# A minibinder against a Gordonia barstar-domain protein

We begin with a helical minibinder of 63 residues that lays its first and third helices against our target, a barstar (barnase inhibitor) domain-containing protein from Gordonia.

Starting design: DEFARFMDINFGGFLARLSEEDRAIFLAKAREIFERIGAENGDEVYKEISEYYFELKRERRAQ

Target: MSAALPADFLTSGPGAALAVGDVDTYGTGAAVRRLSGAAMRTVDGLYDAFAAAWDFPAHFGFNKDAFDDVIGDLPAGLRTSTGAIATGVLTIIDDAGLLLADATDDDREWFATSPSFWRERCARGGRGFGIVLLADDAAVDVVEQRWRAAGGELIRLRQD

Modelled complex:
């Protein structure tokens, strides 16, 4: 059972969404990477996970400014799972209750408030951008509450 | 090779961050997962392979 993304998710709005269970990425035209919140309890874990998933350059400095620069300017020629040239980049994070759970308030605020900025940067290069958080029924309300308390916005997806 | 293409598209950055020894271990496990689940279930295959990658990295950091 998978939630659907809004048709313009990668090009408008907050750049972040939250769903219970899973999300349907079919037809988005995006290169898709799936990461585990369990691997990203700390900000250093988050840097490692993103750097691996999106193949960040070797000079990536493992800090927020470097992350902002790299994620908004990923290399040309990324492909969808079927091999087409992707028109967007989409990161799906499961177990989102664990995302940055052992990090600082500043780390959580940075990650929660940055997706629209990252999307605007990707848009300069002609690509969409988005992040989808996944949680189970037990955690989803807490995840939303923490994201919004950190100053972030997100689209809460409905399952149907 | 369908597995090789899948790994090249989806896991290039992961593979580049492993030692030669760990890359061989990761690829062997990834092929096992790919063959068990099947290419038509690519999202599920991706999820299991990526979980194994982070488990392997965590084990190496604990040393």
């Amino acid at each position: 059972m998978s939630a659907a993304l809004p048709a313009d998710f990668l090009t408008s709005g907050p750049g972040a969404a939250l769903a219970v269970g899973d999300v349907d990425t079919y037809g988005t035209g995006a290169a898709v990477r799936r990461l585990s919140g369990a691997a990203m309890r700390t900000v250093d874990g988050l840097y490692d996970a993103f750097a691996a998933a999106w193949d960040f350059p070797a000079h990536f400095g493992f800090n927020k400014d470097a992350f902002d620069d790299v994620i908004g300017d990923l290399p040309a020629g990324l492909r969808t799972s079927t091999g087409a040239i992707a028109t967007g980049v989409l990161t799906i994070i499961d177990d989102a209750g664990l995302l940055l759970a052992d990090a600082t308030d500043d780390d959580r605020e940075w990650f929660a408030t940055s997706p629209s900025f990252w999307r605007e940067r990707c848009a300069r290069g002609g690509r969409g951008f988005g992040i989808v958080l996944l949680a189970d029924d037990a955690a989803v309300d807490v995840v939303e509450q923490r994201w919004r308390a950190a100053g972030g916005e997100l689209i809460r997806l409905r399952q149907d | 090779d369908e597995f090789a293409r899948f790994m090249d598209i989806n896991f290039g950055g992961f593979l580049a961050r492993l030692s030669e020894e760990d890359r061989a271990i990761f690829l062997a496990k990834a092929r096992e997962i790919f063959e068990r689940i099947g290419a038509e279930n690519g999202d599920e295959v991706y999820k299991e392979i990526s979980e194994y990658y982070f488990e392997l990295k965590r084990e190496r950091r604990a040393q």

Every structure and binding effect here is computed, not measured.

On the binder's helix 1, Phe14 rests against target Ala52 and Ala53, while Arg17 pairs with target Asp55. On helix 3, Asp43, Lys47 and Arg61 form salt bridges with target Arg34, Asp94 and Asp48, respectively, and Phe54 covers a nonpolar patch. We compare each variant with the working design, the best so far. Substitutions always belong to the binder.

## Around target Ala52 and Leu35

Take Phe14Leu with Tyr53Val. Both original rings lie against target Ala52, and Phe14 also reaches Ala53. The predicted hold is much looser. No reliable pose emerges; lost aromatic surface may matter, but we cannot separate the substitutions.

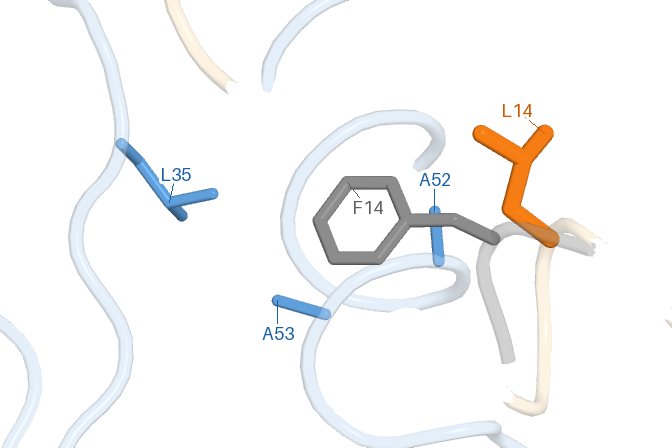
Phe14Leu overlaid on the earlier pose, with the old side chain gray, the new orange, and target Leu35, Ala52 and Ala53 blue. The close-ups each come from a single predicted structure, whose polar contacts are dashed; a bond that most other predictions lack is treated as absent in the text.

Gly13Met adds a side chain where glycine only grazes target Ala52 and Asp55. The computed binding call is a large loss. The binder finds no convincing placement, perhaps because there is no room for methionine.

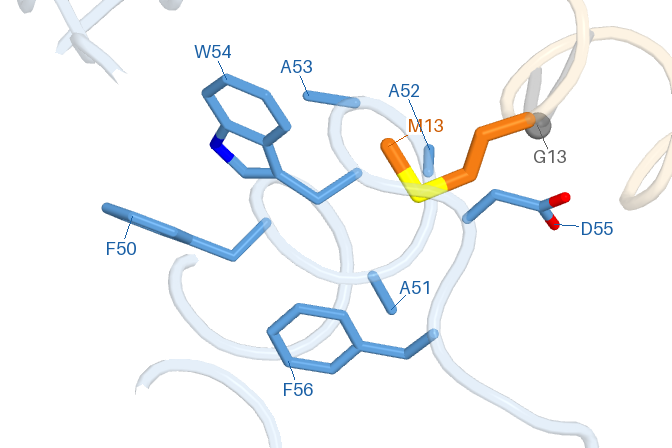
Gly13Met overlaid on the earlier pose, beside target Phe50 through Phe56.

Next, Phe14Met with Phe54Ile replaces the rings against target Ala52 and Ala53 and against Leu35, Ala39 and Ala49. Predicted affinity falls sharply. Without a dependable pose, we can only suspect that branched isoleucine covers its patch poorly.

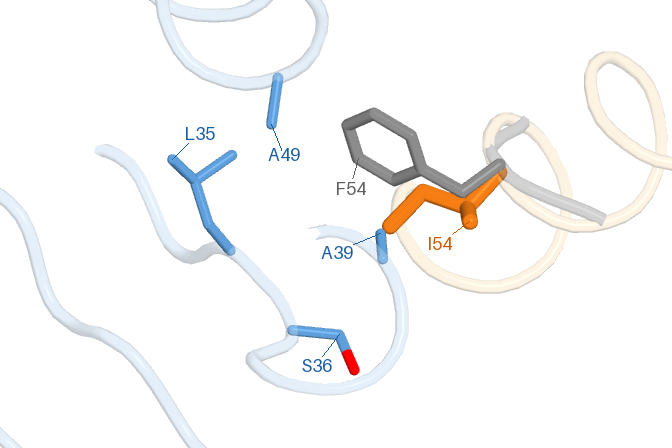
Phe54Ile overlaid on the earlier pose, near target Leu35, Ser36, Ala39 and Ala49.

## Along helix 3

Now consider Tyr46Gln with Lys47Arg. The tyrosine leans on target Arg33 and Arg34, and the lysine pairs with Asp94. The modelled hold is much tighter, and this becomes the working design.

Gln46 hydrogen-bonds to the backbone of target Val32, while Arg47 bridges to Asp22 and lies against Arg34 despite their like charges. Binder Phe54 picks up target Ser36, and binder Asp43 loses Arg34. The new polar links plausibly outweigh that loss, though neither substitution earns the credit alone.

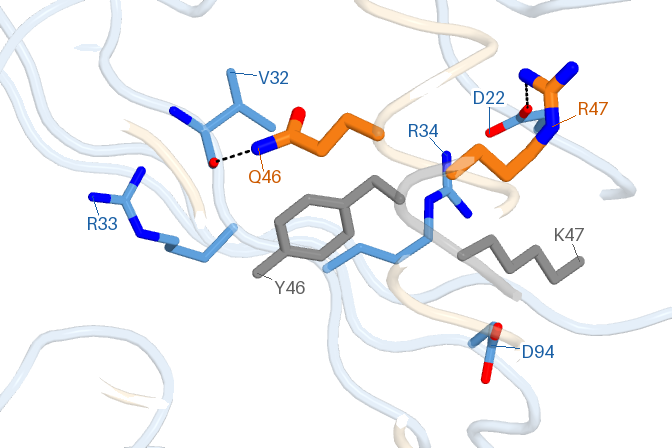
Tyr46Gln and Lys47Arg with target Asp22, Val32, Arg33, Arg34 and Asp94.

Arg5Tyr with Arg47Gln changes a residue skimming target Gly83 and the one bridging to Asp22. The prediction is a large loss of binding, with no trustworthy pose. Neutral glutamine cannot keep the salt bridge, which may contribute.

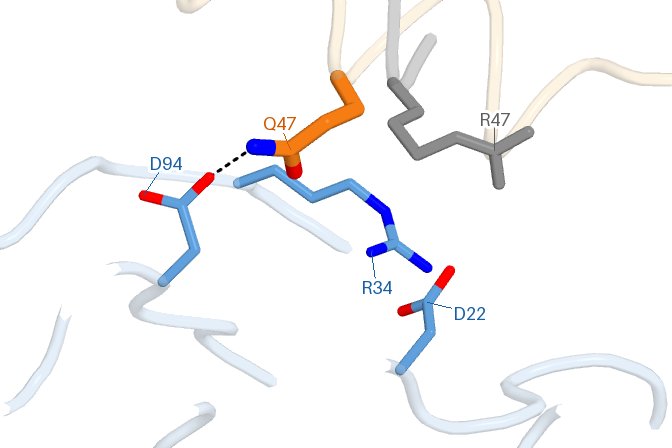
Arg47Gln with target Asp22, Arg34 and Asp94.

Tyr53Asp with Arg61Met alters residues that now only brush target Ala52 and Ala39, respectively. Expected affinity is greatly diminished, and the pose is uncertain. Such faint contacts do not explain the result.

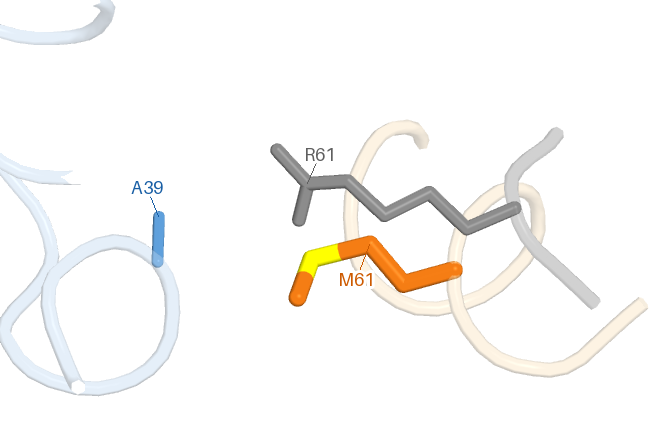
Arg61Met overlaid on the earlier pose, near target Ala39.

Asp43His replaces a carboxylate that hydrogen-bonds to target Thr25 and Ser81 but sits near Asp24. The predicted hold is tighter, so we carry His43 forward. It keeps those bonds, nestles against target Thr25 and Tyr26, and adds backbone-mediated hydrogen bonding with Tyr26. Relief of charge repulsion and a closer fit probably both help.

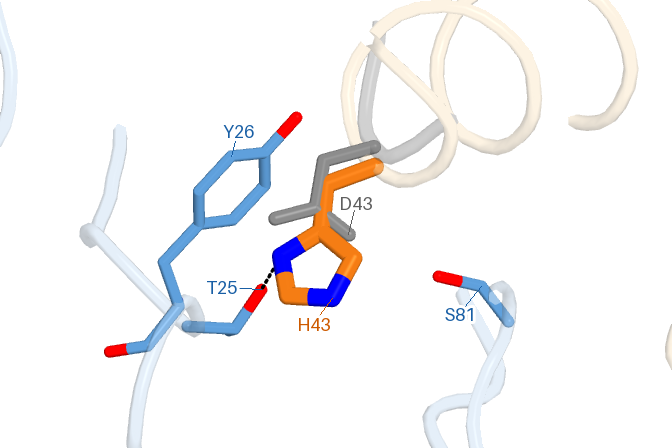
Asp43His with target Thr25, Tyr26 and Ser81.

## The target's Ala52 helix and its Tyr26 and Ser81 loops

Phe14Leu returns, now with Asn41Leu. The phenylalanine touches target Leu35, Ala52 and Ala53; the loop asparagine just reaches Tyr26. The computed call is a large loss. No reliable pose tells us which substitution is responsible.

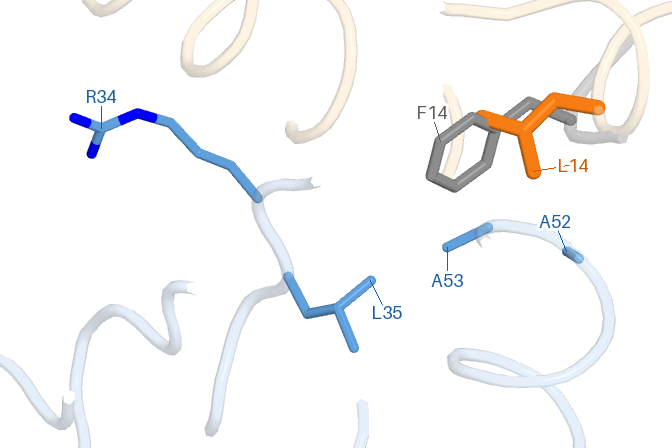
Phe14Leu with target Arg34, Leu35, Ala52 and Ala53.

Tyr53Thr, on its own, removes a ring in marginal contact with target Ala52. Predicted affinity drops steeply. Threonine still grazes that alanine, but the binder sits differently. Perhaps the tyrosine supports the binder's own shape, since its target contact explains little.

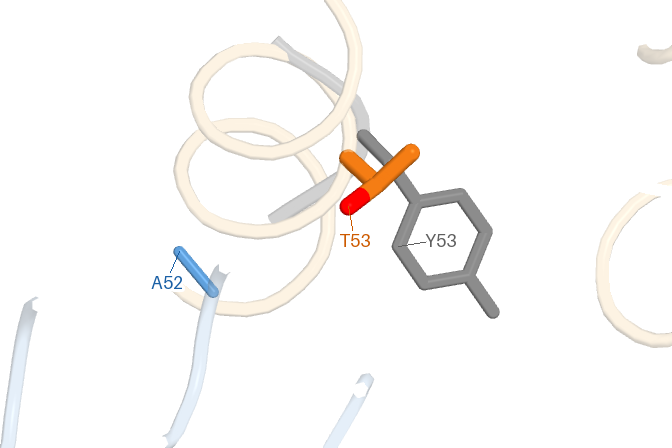
Tyr53Thr near target Ala52, with the old binder overlaid on the new pose.

Asn10Ser with His43Gly changes a residue resting on target Ser81 and the histidine engaging Thr25, Tyr26 and Ser81. The modelled hold is far looser. The pose shifts, leaving Ser10 and Gly43 just within reach of target Arg33 and Arg34, respectively. Losing the histidine's network is a likely contributor.

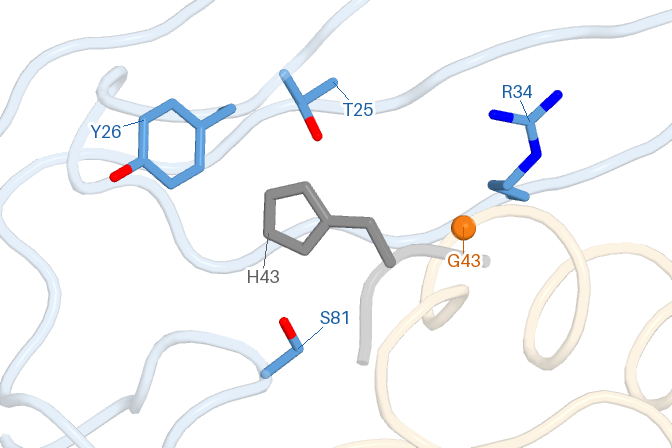
His43Gly with target Thr25, Tyr26, Arg34 and Ser81.

Asn10Tyr with Asn41Leu replaces the asparagines against target Ser81 and at the edge of Tyr26. We get a large predicted loss. In a different pose, Tyr10 meets target Gly13, Pro14 and Ser116, while Leu41 has no lasting partner. The original site may not accommodate a ring at position 10.

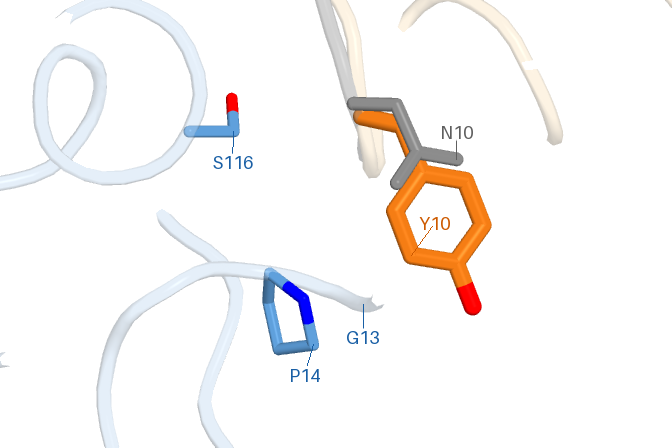
Asn10Tyr with target Gly13, Pro14 and Ser116, the old binder overlaid on the new pose.

Asn10Phe with Tyr53Ser again changes the contact with target Ser81, plus the light touch on Ala52. Computed affinity is much diminished, with no settled pose. Either bulk at position 10 or removal of Tyr53 could account for it.

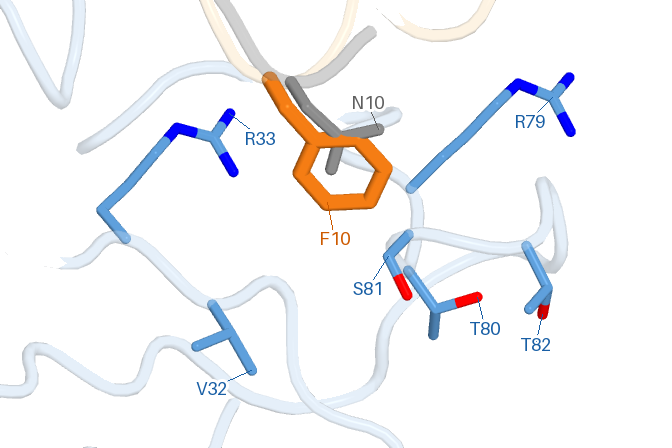
Asn10Phe overlaid on the earlier pose, near target Val32, Arg33 and Arg79 through Thr82.

## Near target Asp55 and Asp22

Consider Arg17Ser with Phe54Ala. The arginine pairs with target Asp55 and hydrogen-bonds to the backbone of Ala51 and Phe56; the phenylalanine covers target Leu35, Ser36 and Ala39. The predicted hold is much weaker, and no credible pose remains. Such short side chains probably cannot reach either site.

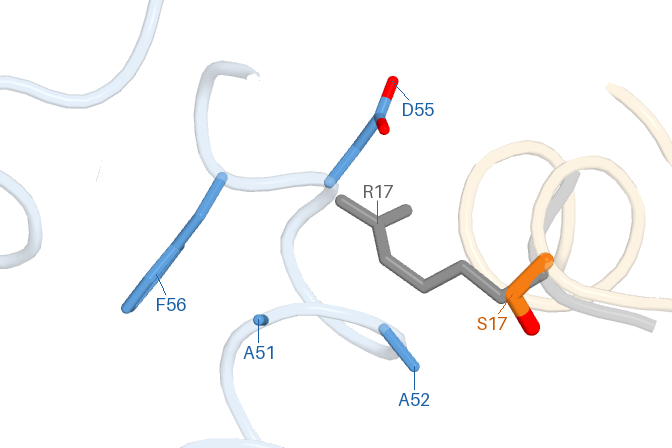
Arg17Ser overlaid on the earlier pose, near target Ala51, Ala52, Asp55 and Phe56.

Gly13Leu revisits the glycine skimming target Ala52 and Asp55. The binding prediction is a large loss, again without a clear pose. Together with methionine, this suggests that bulk here keeps helix 1 from approaching closely.

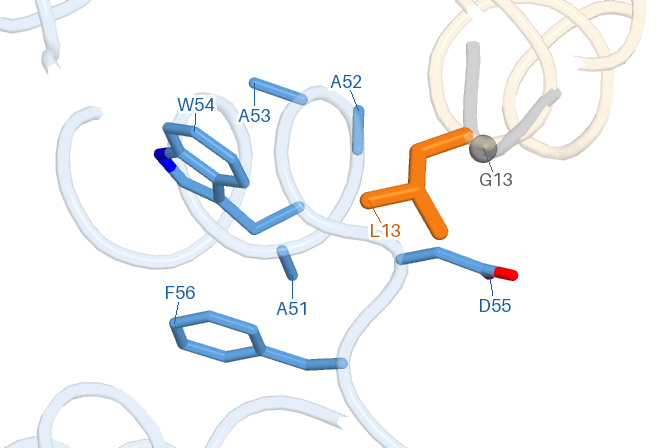
Gly13Leu overlaid on the earlier pose, beside target Ala51 through Phe56.

Arg47His changes only the residue that pairs with target Asp22 and leans on Arg34. Expected affinity is greatly reduced. The binder adopts another pose, where His47 has no stable target contact. Shorter and mostly neutral, histidine presumably cannot sustain the bridge.

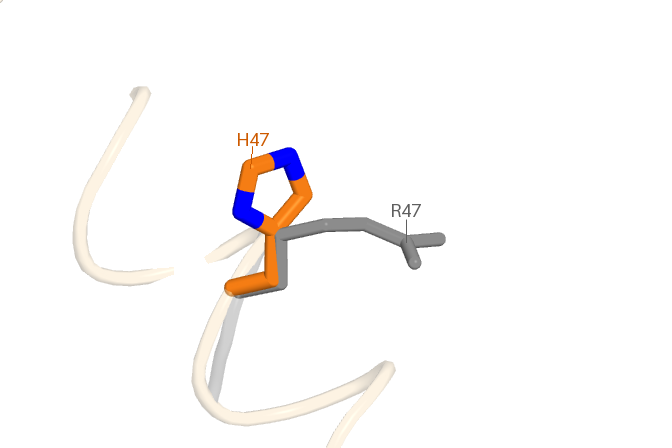
Arg47His, with the old binder overlaid on the new pose and no target residue close enough to draw.

## The start of helix 3 and the nonpolar patch

Glu40Ala with Gly42Asn alters residues that both brush target Tyr26, the glycine also grazing Ser81. The computed hold is far looser. Ala40 makes no lasting contact, and Asn42 rests on target Ser81. Binder Asn10 and Ser50 gain hydrogen bonds, but His43 loses part of its grip on target Tyr26, and Arg47 loses Asp22. Those losses seem to outweigh the gains.

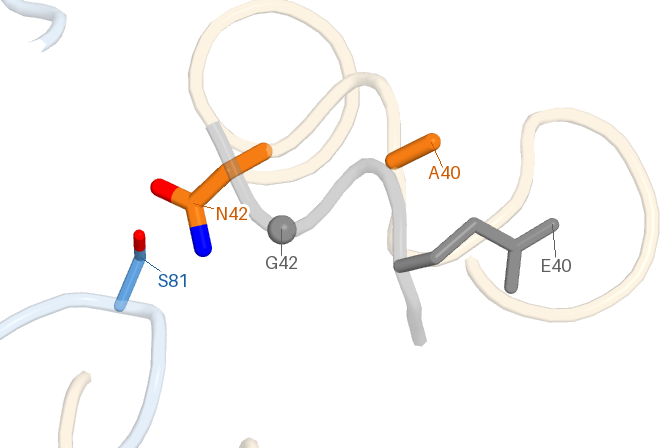
Gly42Asn and Glu40Ala with target Ser81.

Phe14Gln with Gly42Thr replaces the ring against target Leu35, Ala52 and Ala53, and that same glycine near Tyr26 and Ser81. The predicted call is a gain, and both join the working design.

Gln14 keeps the backbone hydrogen bond to target Ala52 and the packing against both alanines, so a ring is apparently dispensable here. Thr42 hydrogen-bonds to target Ser81 and touches Thr82. That added grip on the loop may explain the gain, but neither substitution is tested alone.

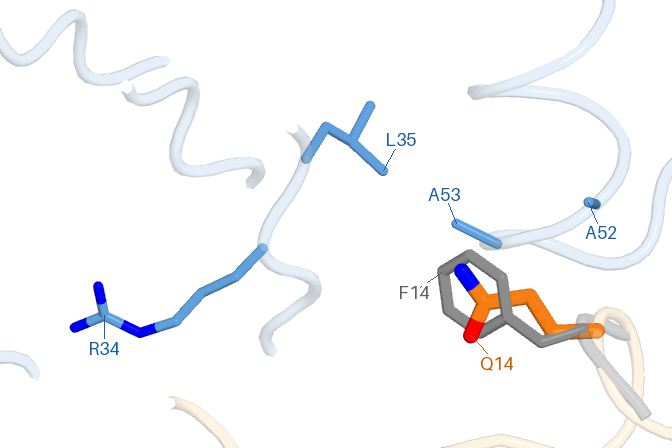
Phe14Gln with target Arg34, Leu35, Ala52 and Ala53.

Ala4Leu with Phe54Tyr changes a residue with no regular target partner and the ring on target Leu35, Ser36 and Ala39. Modelled affinity falls sharply, leaving no dependable pose. A hydroxyl may be hard to bury in that patch, although Leu4 could also contribute.

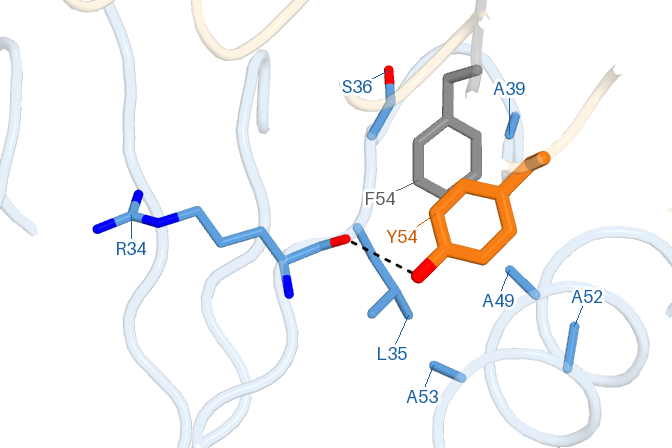
Phe54Tyr with target residues including Leu35, Ser36, Ala39 and Ala49.

## What this target wants

Our best design carries Phe14Gln, Gly42Thr, Asp43His, Tyr46Gln and Lys47Arg, and is predicted to bind far better than the start.

Final design: DEFARFMDINFGGQLARLSEEDRAIFLAKAREIFERIGAENTHEVQREISEYYFELKRERRAQ

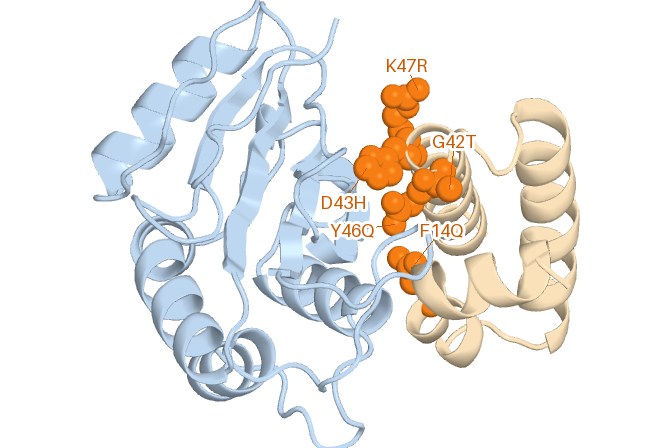
The final complex, with the target pale blue, the binder pale orange and the substituted side chains as orange spheres.

On the binder's helix 3, the predictions favor polar side chains with specific partners: histidine at 43 for target Thr25, Tyr26 and Ser81, and arginine at 47 for target Asp22. Single substitutions support both. Threonine at 42 for target Ser81 and glutamine at 46 for the Val32 backbone have support only from paired changes, as does keeping phenylalanine at 54 on the Leu35 patch.

On helix 1, they favor glycine at 13 and a residue at 14 that preserves the contacts with target Ala52 and Ala53, as glutamine does. Arg17 against target Asp55 and Asn10 against target Ser81 look worth keeping, though neither is changed alone.

The predictions disfavor bulk at 13, probably rings at 10, and changes that cost the bridge to target Asp22. They also favor leaving binder Tyr53 in place: a residue that hardly meets the target is not necessarily free to change.